The starting design is a 117-residue nanobody that rests against a DUF2158 domain-containing protein from Pseudomonadaceae, using its framework as well as its CDR loops. All structures and outcomes here are computed predictions, and none has been measured.

Target sequence: MHRFVEEKMAKVAPVPCDFILGDTVTVTNGYAVEIQGKKILGFVREIDPEFRPEAFIYLDWDCYWFPVSADKLKLEGRDLTI

Starting nanobody: QVQLAESGGGLVQPGGSLRLSCSASGGIDDDYGAGWYRQAPGKQRELVASIMNLGGIRTNYADSVKGRFTISRDNVEKRVYLEMNNLKPEDTAVYYCNAAVDFLPYWGQGTQVTVSS

In silico complex, binder last:
């Protein structure tokens, strides 16, 4: 995970996005299951319009290399102290 | 429930080649991501390669294996492969297949690869 974050992720979304780095989110999957407590690790560096352009958010889960779409996410919390 | 099984590991000399296979049971659709991780004794598990297939194919490799390893998939047989060429002693590890299906992670049991003269 650490090397992938450094090598492949951006700290700022490449398109307008209501989420920011470090947000805690709930993910709703294709079976309407809610998976809570996931942190945003970063974003894709560039949108590929030919390949999953909607999926640009990386989360802290076992498959952290697999980005997700913002429409699957709901904000749980944001650390406003920094 | 999806279950993954790895095969193709073994003992090989430096410079040799191996092909790992990952098979899935439980009905994986074509819309999944797959990855190969490895874990050497006393080290953390690291991502080696990943492949995503949704409207196209995108791959990613760790810098330490780029140019030597190739990840691929066979949609008919529902298999994911890791072709490993020019193997080095530092490639010695247990290799794990991993799949991302609808934001659910799945893991195989692992297959040992040993590169030794």
């Amino acid at each position: 995970m650490h090397r992938f974050v450094e090598e492949k992720m951006a700290k700022v979304a490449p398109v307008p996005c209501d989420f920011i780095l470090g947000d805690t989110v709930t993910v709703t999957n294709g079976y309407a299951v809610e998976i809570q407590g996931k942190k945003i690790l970063g974003f894709v560096r560039e949108i590929d319009p030919e390949f999953r352009p909607e999926a640009f958010i990386y989360l802290d889960w076992d498959c952290y290399w697999f980005p997700v779409s913002a429409d699957k996410l709901k904000l749980e919390g944001r650390d406003l102290t920094i | 429930q999806v279950q993954l099984a790895e095969s193709g590991g073994g003992l090989v000399q430096p410079g040799g080649s191996l092909r790992l296979s990952c098979s899935a049971s439980g009905g994986i659709d074509d819309d999944y991501g797959a990855g190969w991780y490895r874990q050497a004794p006393g080290k953390q598990r690291e991502l080696v390669a990943s492949i995503m297939n949704l409207g196209g194919i995108r791959t990613n490799y760790a810098d330490s294996v780029k140019g030597r390893f190739t990840i691929s998939r066979d949609n008919v047989e529902k298999r994911v492969y890791l072709e490993m060429n020019n193997l080095k002693p530092e490639d010695t590890a247990v290799y794990y297949c991993n799949a991302a299906v609808d934001f659910l992670p799945y893991w195989g049991q692992g297959t040992q690869v040993t590169v030794s003269s």

Residues are numbered sequentially along each chain, not by an antibody scheme. Much of the interface gathers around an aromatic-rich target loop running from W61 to V68. The nanobody's framework Y37 hydrogen-bonds to the target's W65 and the backbone of D62, while L47, S50 and M52 also lie against W65. CDR3 covers the target's W61 and reaches a second loop at G30 and Y31.

## G56S and R58K

What happens when CDR2 takes both G56S and R58K? The nanobody's G56 only grazes the target's F51, while R58 leans on that ring and forms a salt bridge with the target's D48.

The mutant ranks worse than the starting design, which stays in the lead. It has no reliable pose, so the contacts offer no explanation, and neither substitution can be singled out.

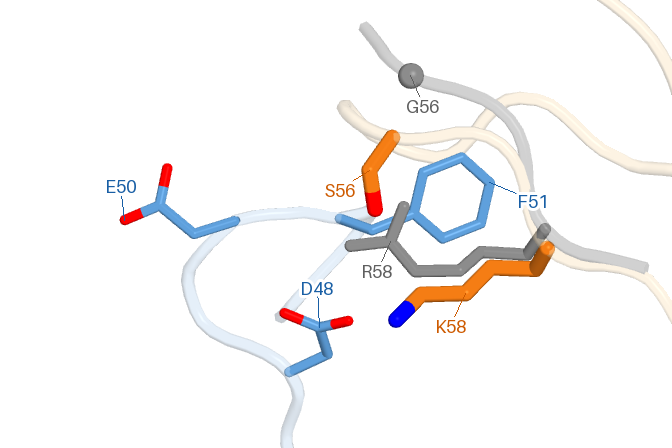
G56S and R58K laid onto the earlier pose near the target's D48, E50 and F51, with old side chains gray, new ones orange and target residues blue. Throughout, dashed lines are the polar contacts of just the one model drawn; some don't hold up in repeat predictions, and the text doesn't count them.

## D31N and A34Y

How do D31N and A34Y fare together in CDR1? D31 has no lasting contact with the target, and A34 just brushes the target's W65.

The pair is expected to enhance affinity, and this mutant becomes the current lead. Neither new residue gains a contact, but the nanobody's Y32 now meets the target's F66. Removing a charge and adding a ring may help position CDR1, though their contributions cannot be separated.

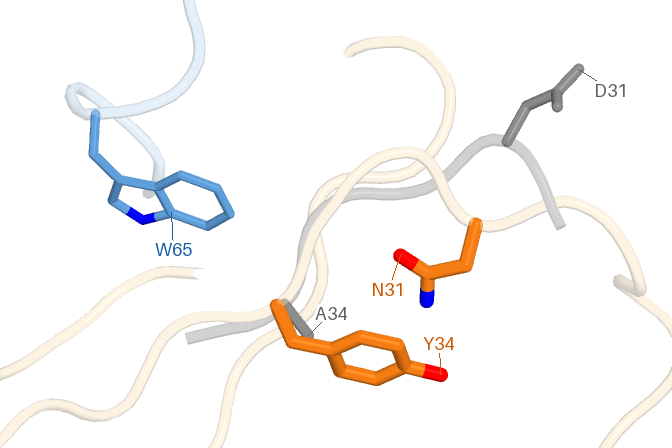
D31N and A34Y, with the target's W65.

## R58S

What does R58S do? It shortens the CDR2 arginine that pairs with the target's D48 and rests on F51.

The mutant ranks far better and takes over as the current lead. S58 makes no steady contact, but the nanobody's N60 reaches the target's F4, M52 trades the target's F51 for P67, and D102 forms a backbone-to-backbone hydrogen bond with the target's G30. Y32 leaves F66. An exposed salt bridge often contributes little, and a long side chain here may have kept the rest of the interface from settling.

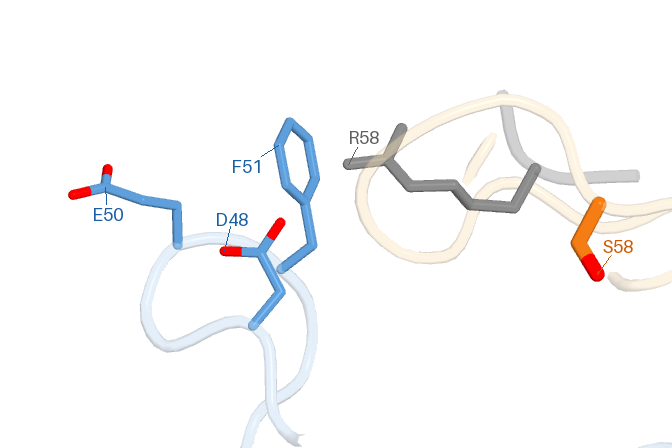
R58S, with the target's D48, E50 and F51.

## G33K

Can CDR1 carry a lysine through G33K? The glycine sits at the edge of the target's W65 and F66.

The substitution is predicted to be very damaging, and the model finds no convincing pose. A long, charged side chain may crowd these rings, or the loop may need glycine's flexibility.

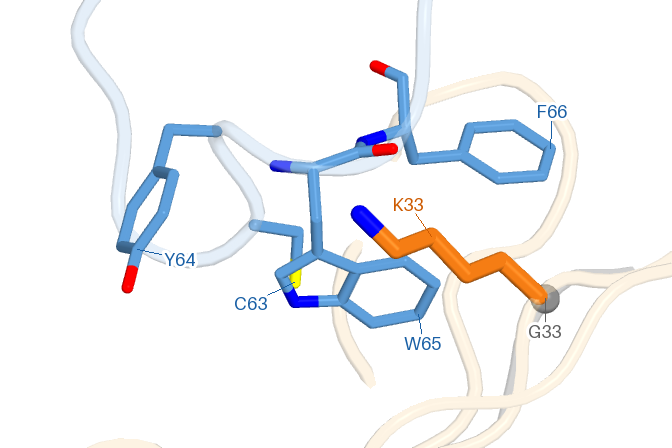
G33K laid onto the earlier pose, beside the target's C63, Y64, W65 and F66.

## G35Y

What about G35Y, at the end of CDR1? This glycine makes only faint contact with the target's W65.

By the model, the mutant is much less likely to bind, and its placement is uncertain. The target's tryptophan may need the space that glycine leaves open.

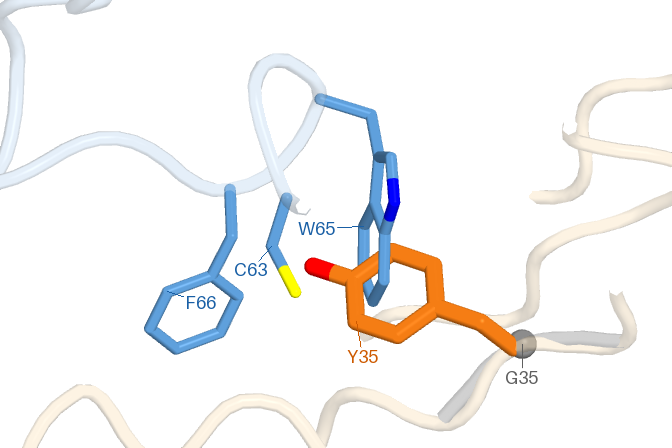
G35Y laid onto the earlier pose, beside the target's C63, W65 and F66.

## G35V

How does G35V compare? It puts a smaller, branched side chain on the same glycine beside the target's W65.

This mutant ranks far below the current lead. V35 reaches the target's F66, but the pose shifts, and the nanobody's Y37 loses its hydrogen bonds to D62 and W65. With tyrosine and valine both faring badly, the likely lesson is that added bulk here pushes the target loop out of place.

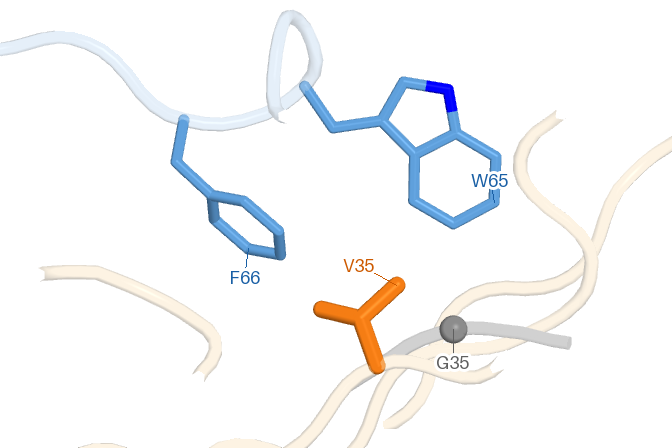
G35V, with the target's W65 and F66.

## A100L

What does leucine bring to CDR3 in A100L? The alanine nestles against the target's C63, W65 and F66.

The substitution is expected to reduce affinity sharply, and no dependable pose emerges. Leucine matches the hydrophobic surroundings but may reach too far for the space.

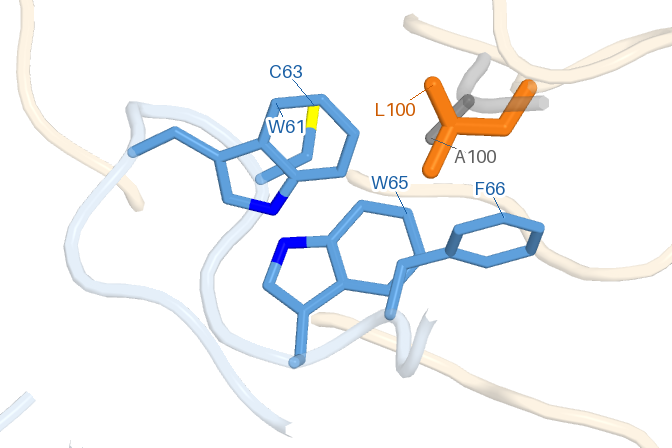
A100L, with the target's W61, C63, W65 and F66.

## G33P

Does G33P suit CDR1? It swaps the glycine skirting the target's W65 and F66 for a rigid ring.

The mutant ranks far worse and cannot be placed with confidence. Proline and lysine have little in common, which suggests that glycine's small size or backbone freedom is what matters.

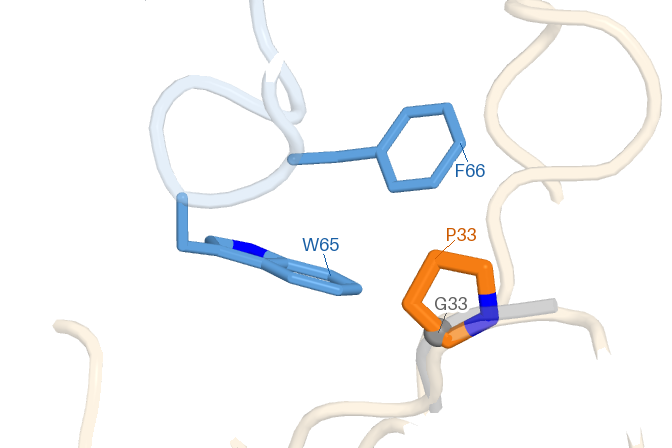
G33P laid onto the earlier pose, beside the target's W65 and F66.

## A100V

How does A100V fit? It adds two methyl groups to the alanine facing the target's C63, W65 and F66.

The substitution is predicted to be advantageous, and the mutant becomes the current lead. V100 keeps those neighbors and adds the target's W61. Elsewhere, the nanobody's D63 is no longer close to the like-charged E7 on the target. Valine branches near the backbone, so it probably fills a shallow hollow that leucine overshoots.

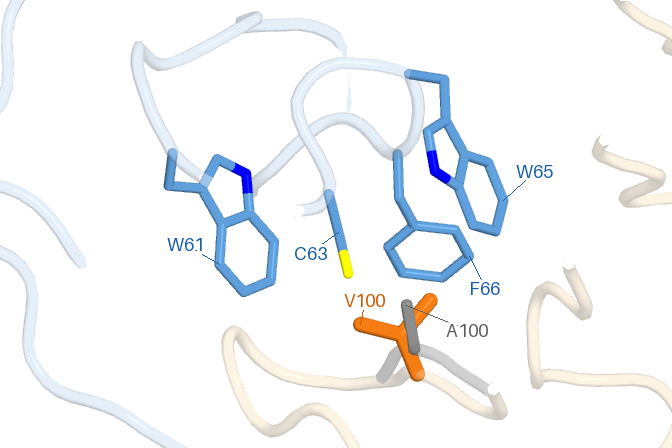
A100V, with the target's W61, C63, W65 and F66.

## S50V

Is there a place for valine in CDR2, through S50V? The serine lies against the target's W65.

The mutant ranks worse. V50 keeps W65 and adds the target's F4, and the framework's L47 and N60 gain contacts on that helix. However, the nanobody's K66 loses its salt bridge to the target's E7, and Y106 its hydrogen bond to the target's Y31. The extra bulk may tilt the nanobody, exchanging one set of contacts for a less useful one.

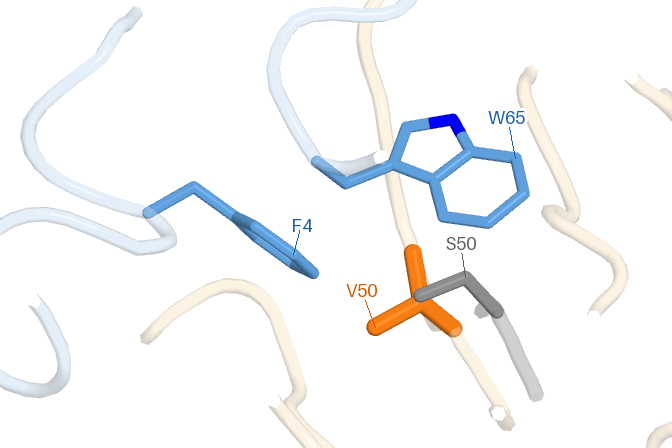
S50V, with the target's F4 and W65.

## N31D and Y34A

What if N31D and Y34A restore the original CDR1? In the current lead, N31 lightly contacts the target's F51, R52 and F66, and Y34 does the same with W65.

The reversal is expected to reduce affinity greatly. Local contacts change little, yet the nanobody's D102 loses its backbone bond to the target's G30, and K66 its salt bridge to E7. This agrees with the earlier gain from the pair and suggests an indirect effect, without showing which position is responsible.

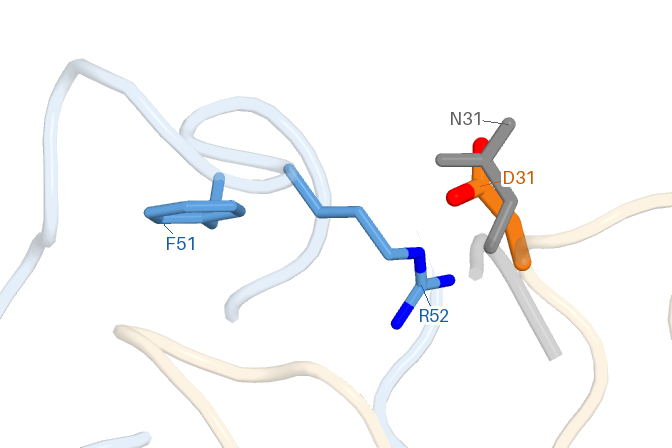
N31D, with the target's F51 and R52.

## G33Y and N98S

What comes of combining G33Y in CDR1 with N98S in CDR3? G33 borders the target's W65 and F66, while N98 skims C63 and W65.

The model rates this mutant much less likely to bind and gives it no trustworthy pose. Losing G33 could be enough, given the lysine and proline results, but N98S may contribute too.

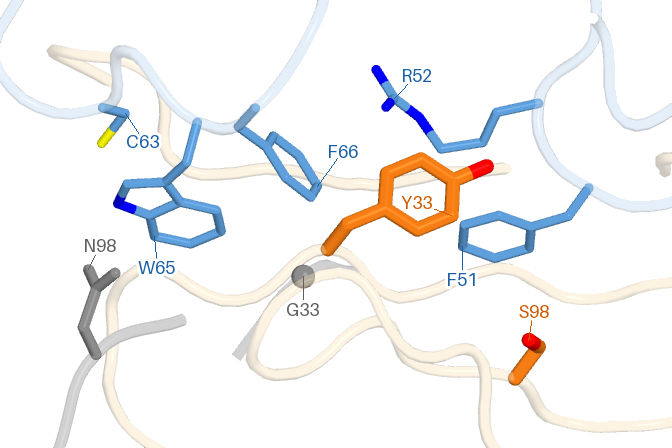
G33Y and N98S, with the target's F51, R52, C63, W65 and F66.

## F103Y

How much does the hydroxyl of F103Y matter? This CDR3 phenylalanine sits among the target's V27, N29, I35, K38, L59 and W61.

The substitution is predicted to be highly damaging. Y103 lies elsewhere, against the target's F66, V68 and K72, with a hydrogen bond to R52. CDR3 also loses its hydrogen bonds to the target's G30 and Y31. Burying a hydroxyl in the largely hydrophobic original pocket is probably costly, and the new site does not appear to compensate.

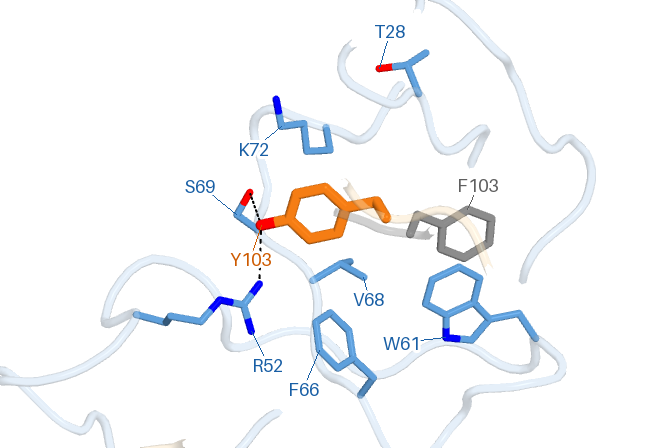
F103Y, with the target's T28, R52, W61, F66, V68, S69 and K72.

## D102T

Does the side chain matter in D102T? This CDR3 aspartate holds the target's G30 through a bond between their backbones.

The mutant ranks far worse, with no well-defined pose. Threonine has the same backbone atoms, but its branched side chain may disfavor the turn that presents them.

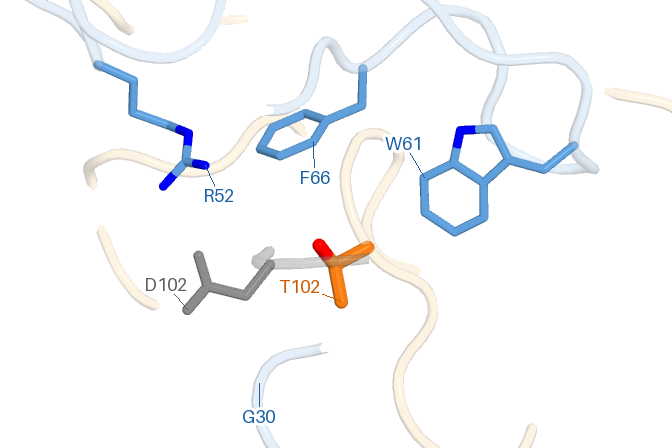
D102T laid onto the earlier pose, beside the target's G30, R52, W61 and F66.

## N53M

What does N53M make of the target's F51? The CDR2 asparagine only brushes that ring.

By the model, binding becomes much less likely. M53 does settle against F51, but the nanobody's F103 slips from the target's N29 and I35, and D102 loses its bond to G30. The local gain seems to come at the expense of CDR3's fit.

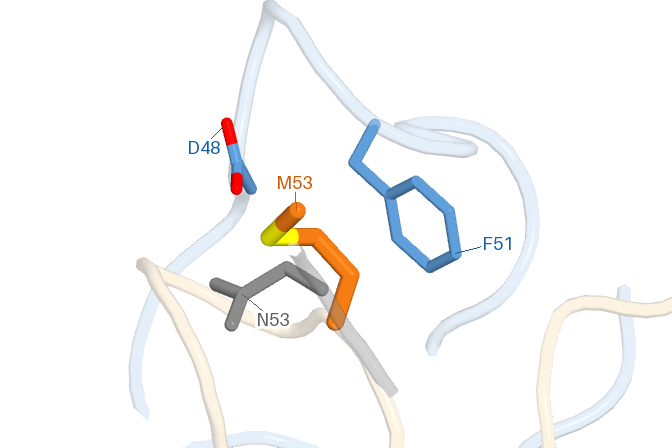
N53M, with the target's D48 and F51.

## N53D

And N53D? It keeps the shape of the asparagine near the target's F51 while adding a negative charge.

A large drop in affinity is predicted. D53 still only grazes F51, while the nanobody's V100 loses the target's W61 and K66 loses its salt bridge to E7. Repulsion from the target's D48 is possible, but since methionine also fares badly, the neutral amide may help shape CDR2.

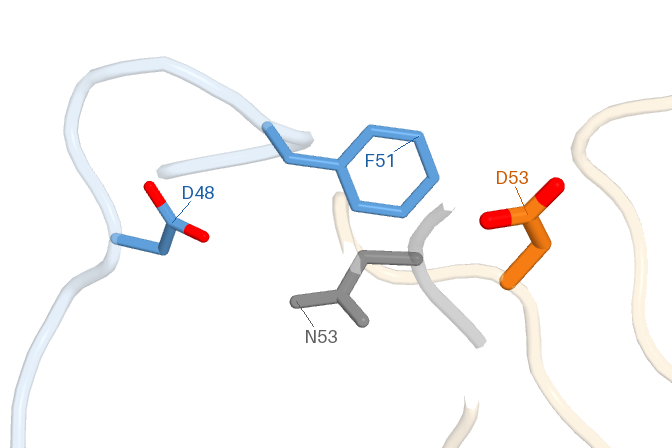
N53D, with the target's D48 and F51.

## N31S and L104H

How do N31S in CDR1 and L104H in CDR3 work together? N31 lightly contacts the target's F51, R52 and F66, and L104 lies along N29, G30 and Y31.

The pair is predicted to be tolerated, ranking about level with the current lead, which is retained. S31 keeps the same light contacts. H104 holds only the target's Y31, against which the nanobody's Y106 now also rests. Both positions may have some latitude, although opposing effects could be cancelling.

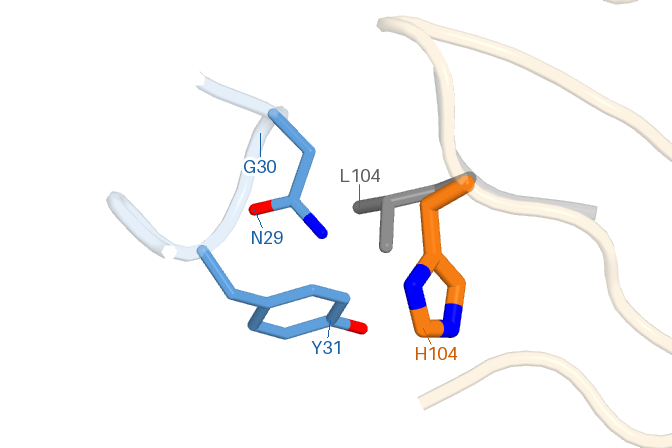
L104H, with the target's N29, G30 and Y31.

## N98L

What happens when N98L makes the base of CDR3 hydrophobic? The asparagine sits just within reach of the target's C63 and W65.

The mutant ranks far worse. L98 presses more closely on both, but the nanobody's V100 loses the target's W61, and D102's backbone-to-backbone bond with G30 gives way to a different hydrogen bond. Asparagine may support the shape of CDR3 in a way leucine cannot.

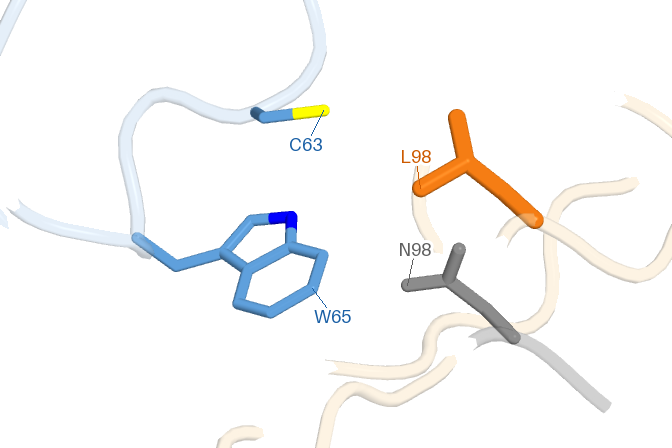
N98L, with the target's C63 and W65.

## What the target wants

The best design overall carries D31N, A34Y, R58S and A100V. It ranks far better than the start, and its predicted interface is confident.

Final nanobody: QVQLAESGGGLVQPGGSLRLSCSASGGIDDNYGYGWYRQAPGKQRELVASIMNLGGISTNYADSVKGRFTISRDNVEKRVYLEMNNLKPEDTAVYYCNAVVDFLPYWGQGTQVTVSS

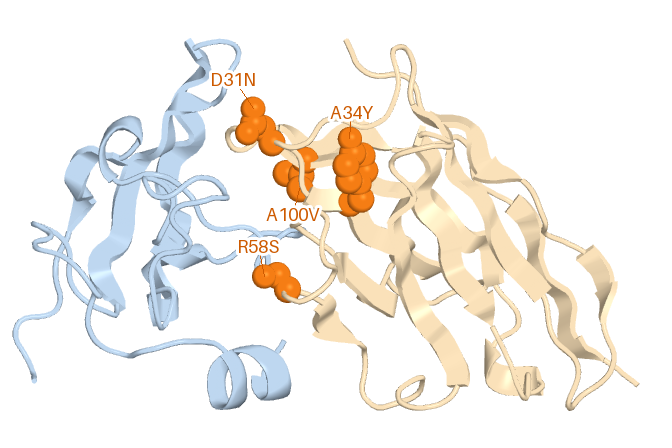
The final complex, with the target pale blue, the nanobody pale orange and the side chains that differ from the start as orange spheres.

The predictions favor a close fit around the target's W61 to F66 loop. On the nanobody, that means compact, hydrophobic V100, small S50, and glycines at 33 and 35, with Y37 hydrogen-bonding to the target's D62 and W65 and with L47 and M52 flanking W65. CDR3 does best with phenylalanine at 103 in the pocket by the target's V27, I35 and L59, and aspartate at 102 beside G30. In the final model, the framework's R45, D63 and K66 add salt bridges to the target's D62, R3 and E7, respectively, though no substitution tests them.

Around this core, the model prefers serine to arginine at nanobody position 58, asparagine at 53 and 98, and N31 with Y34 over the original pair. It disfavors a hydroxyl on F103, leucine at 100 and added bulk at 33, 35 or 50. A new local contact is a poor guide by itself, since several mutants gain one while losing their hold elsewhere.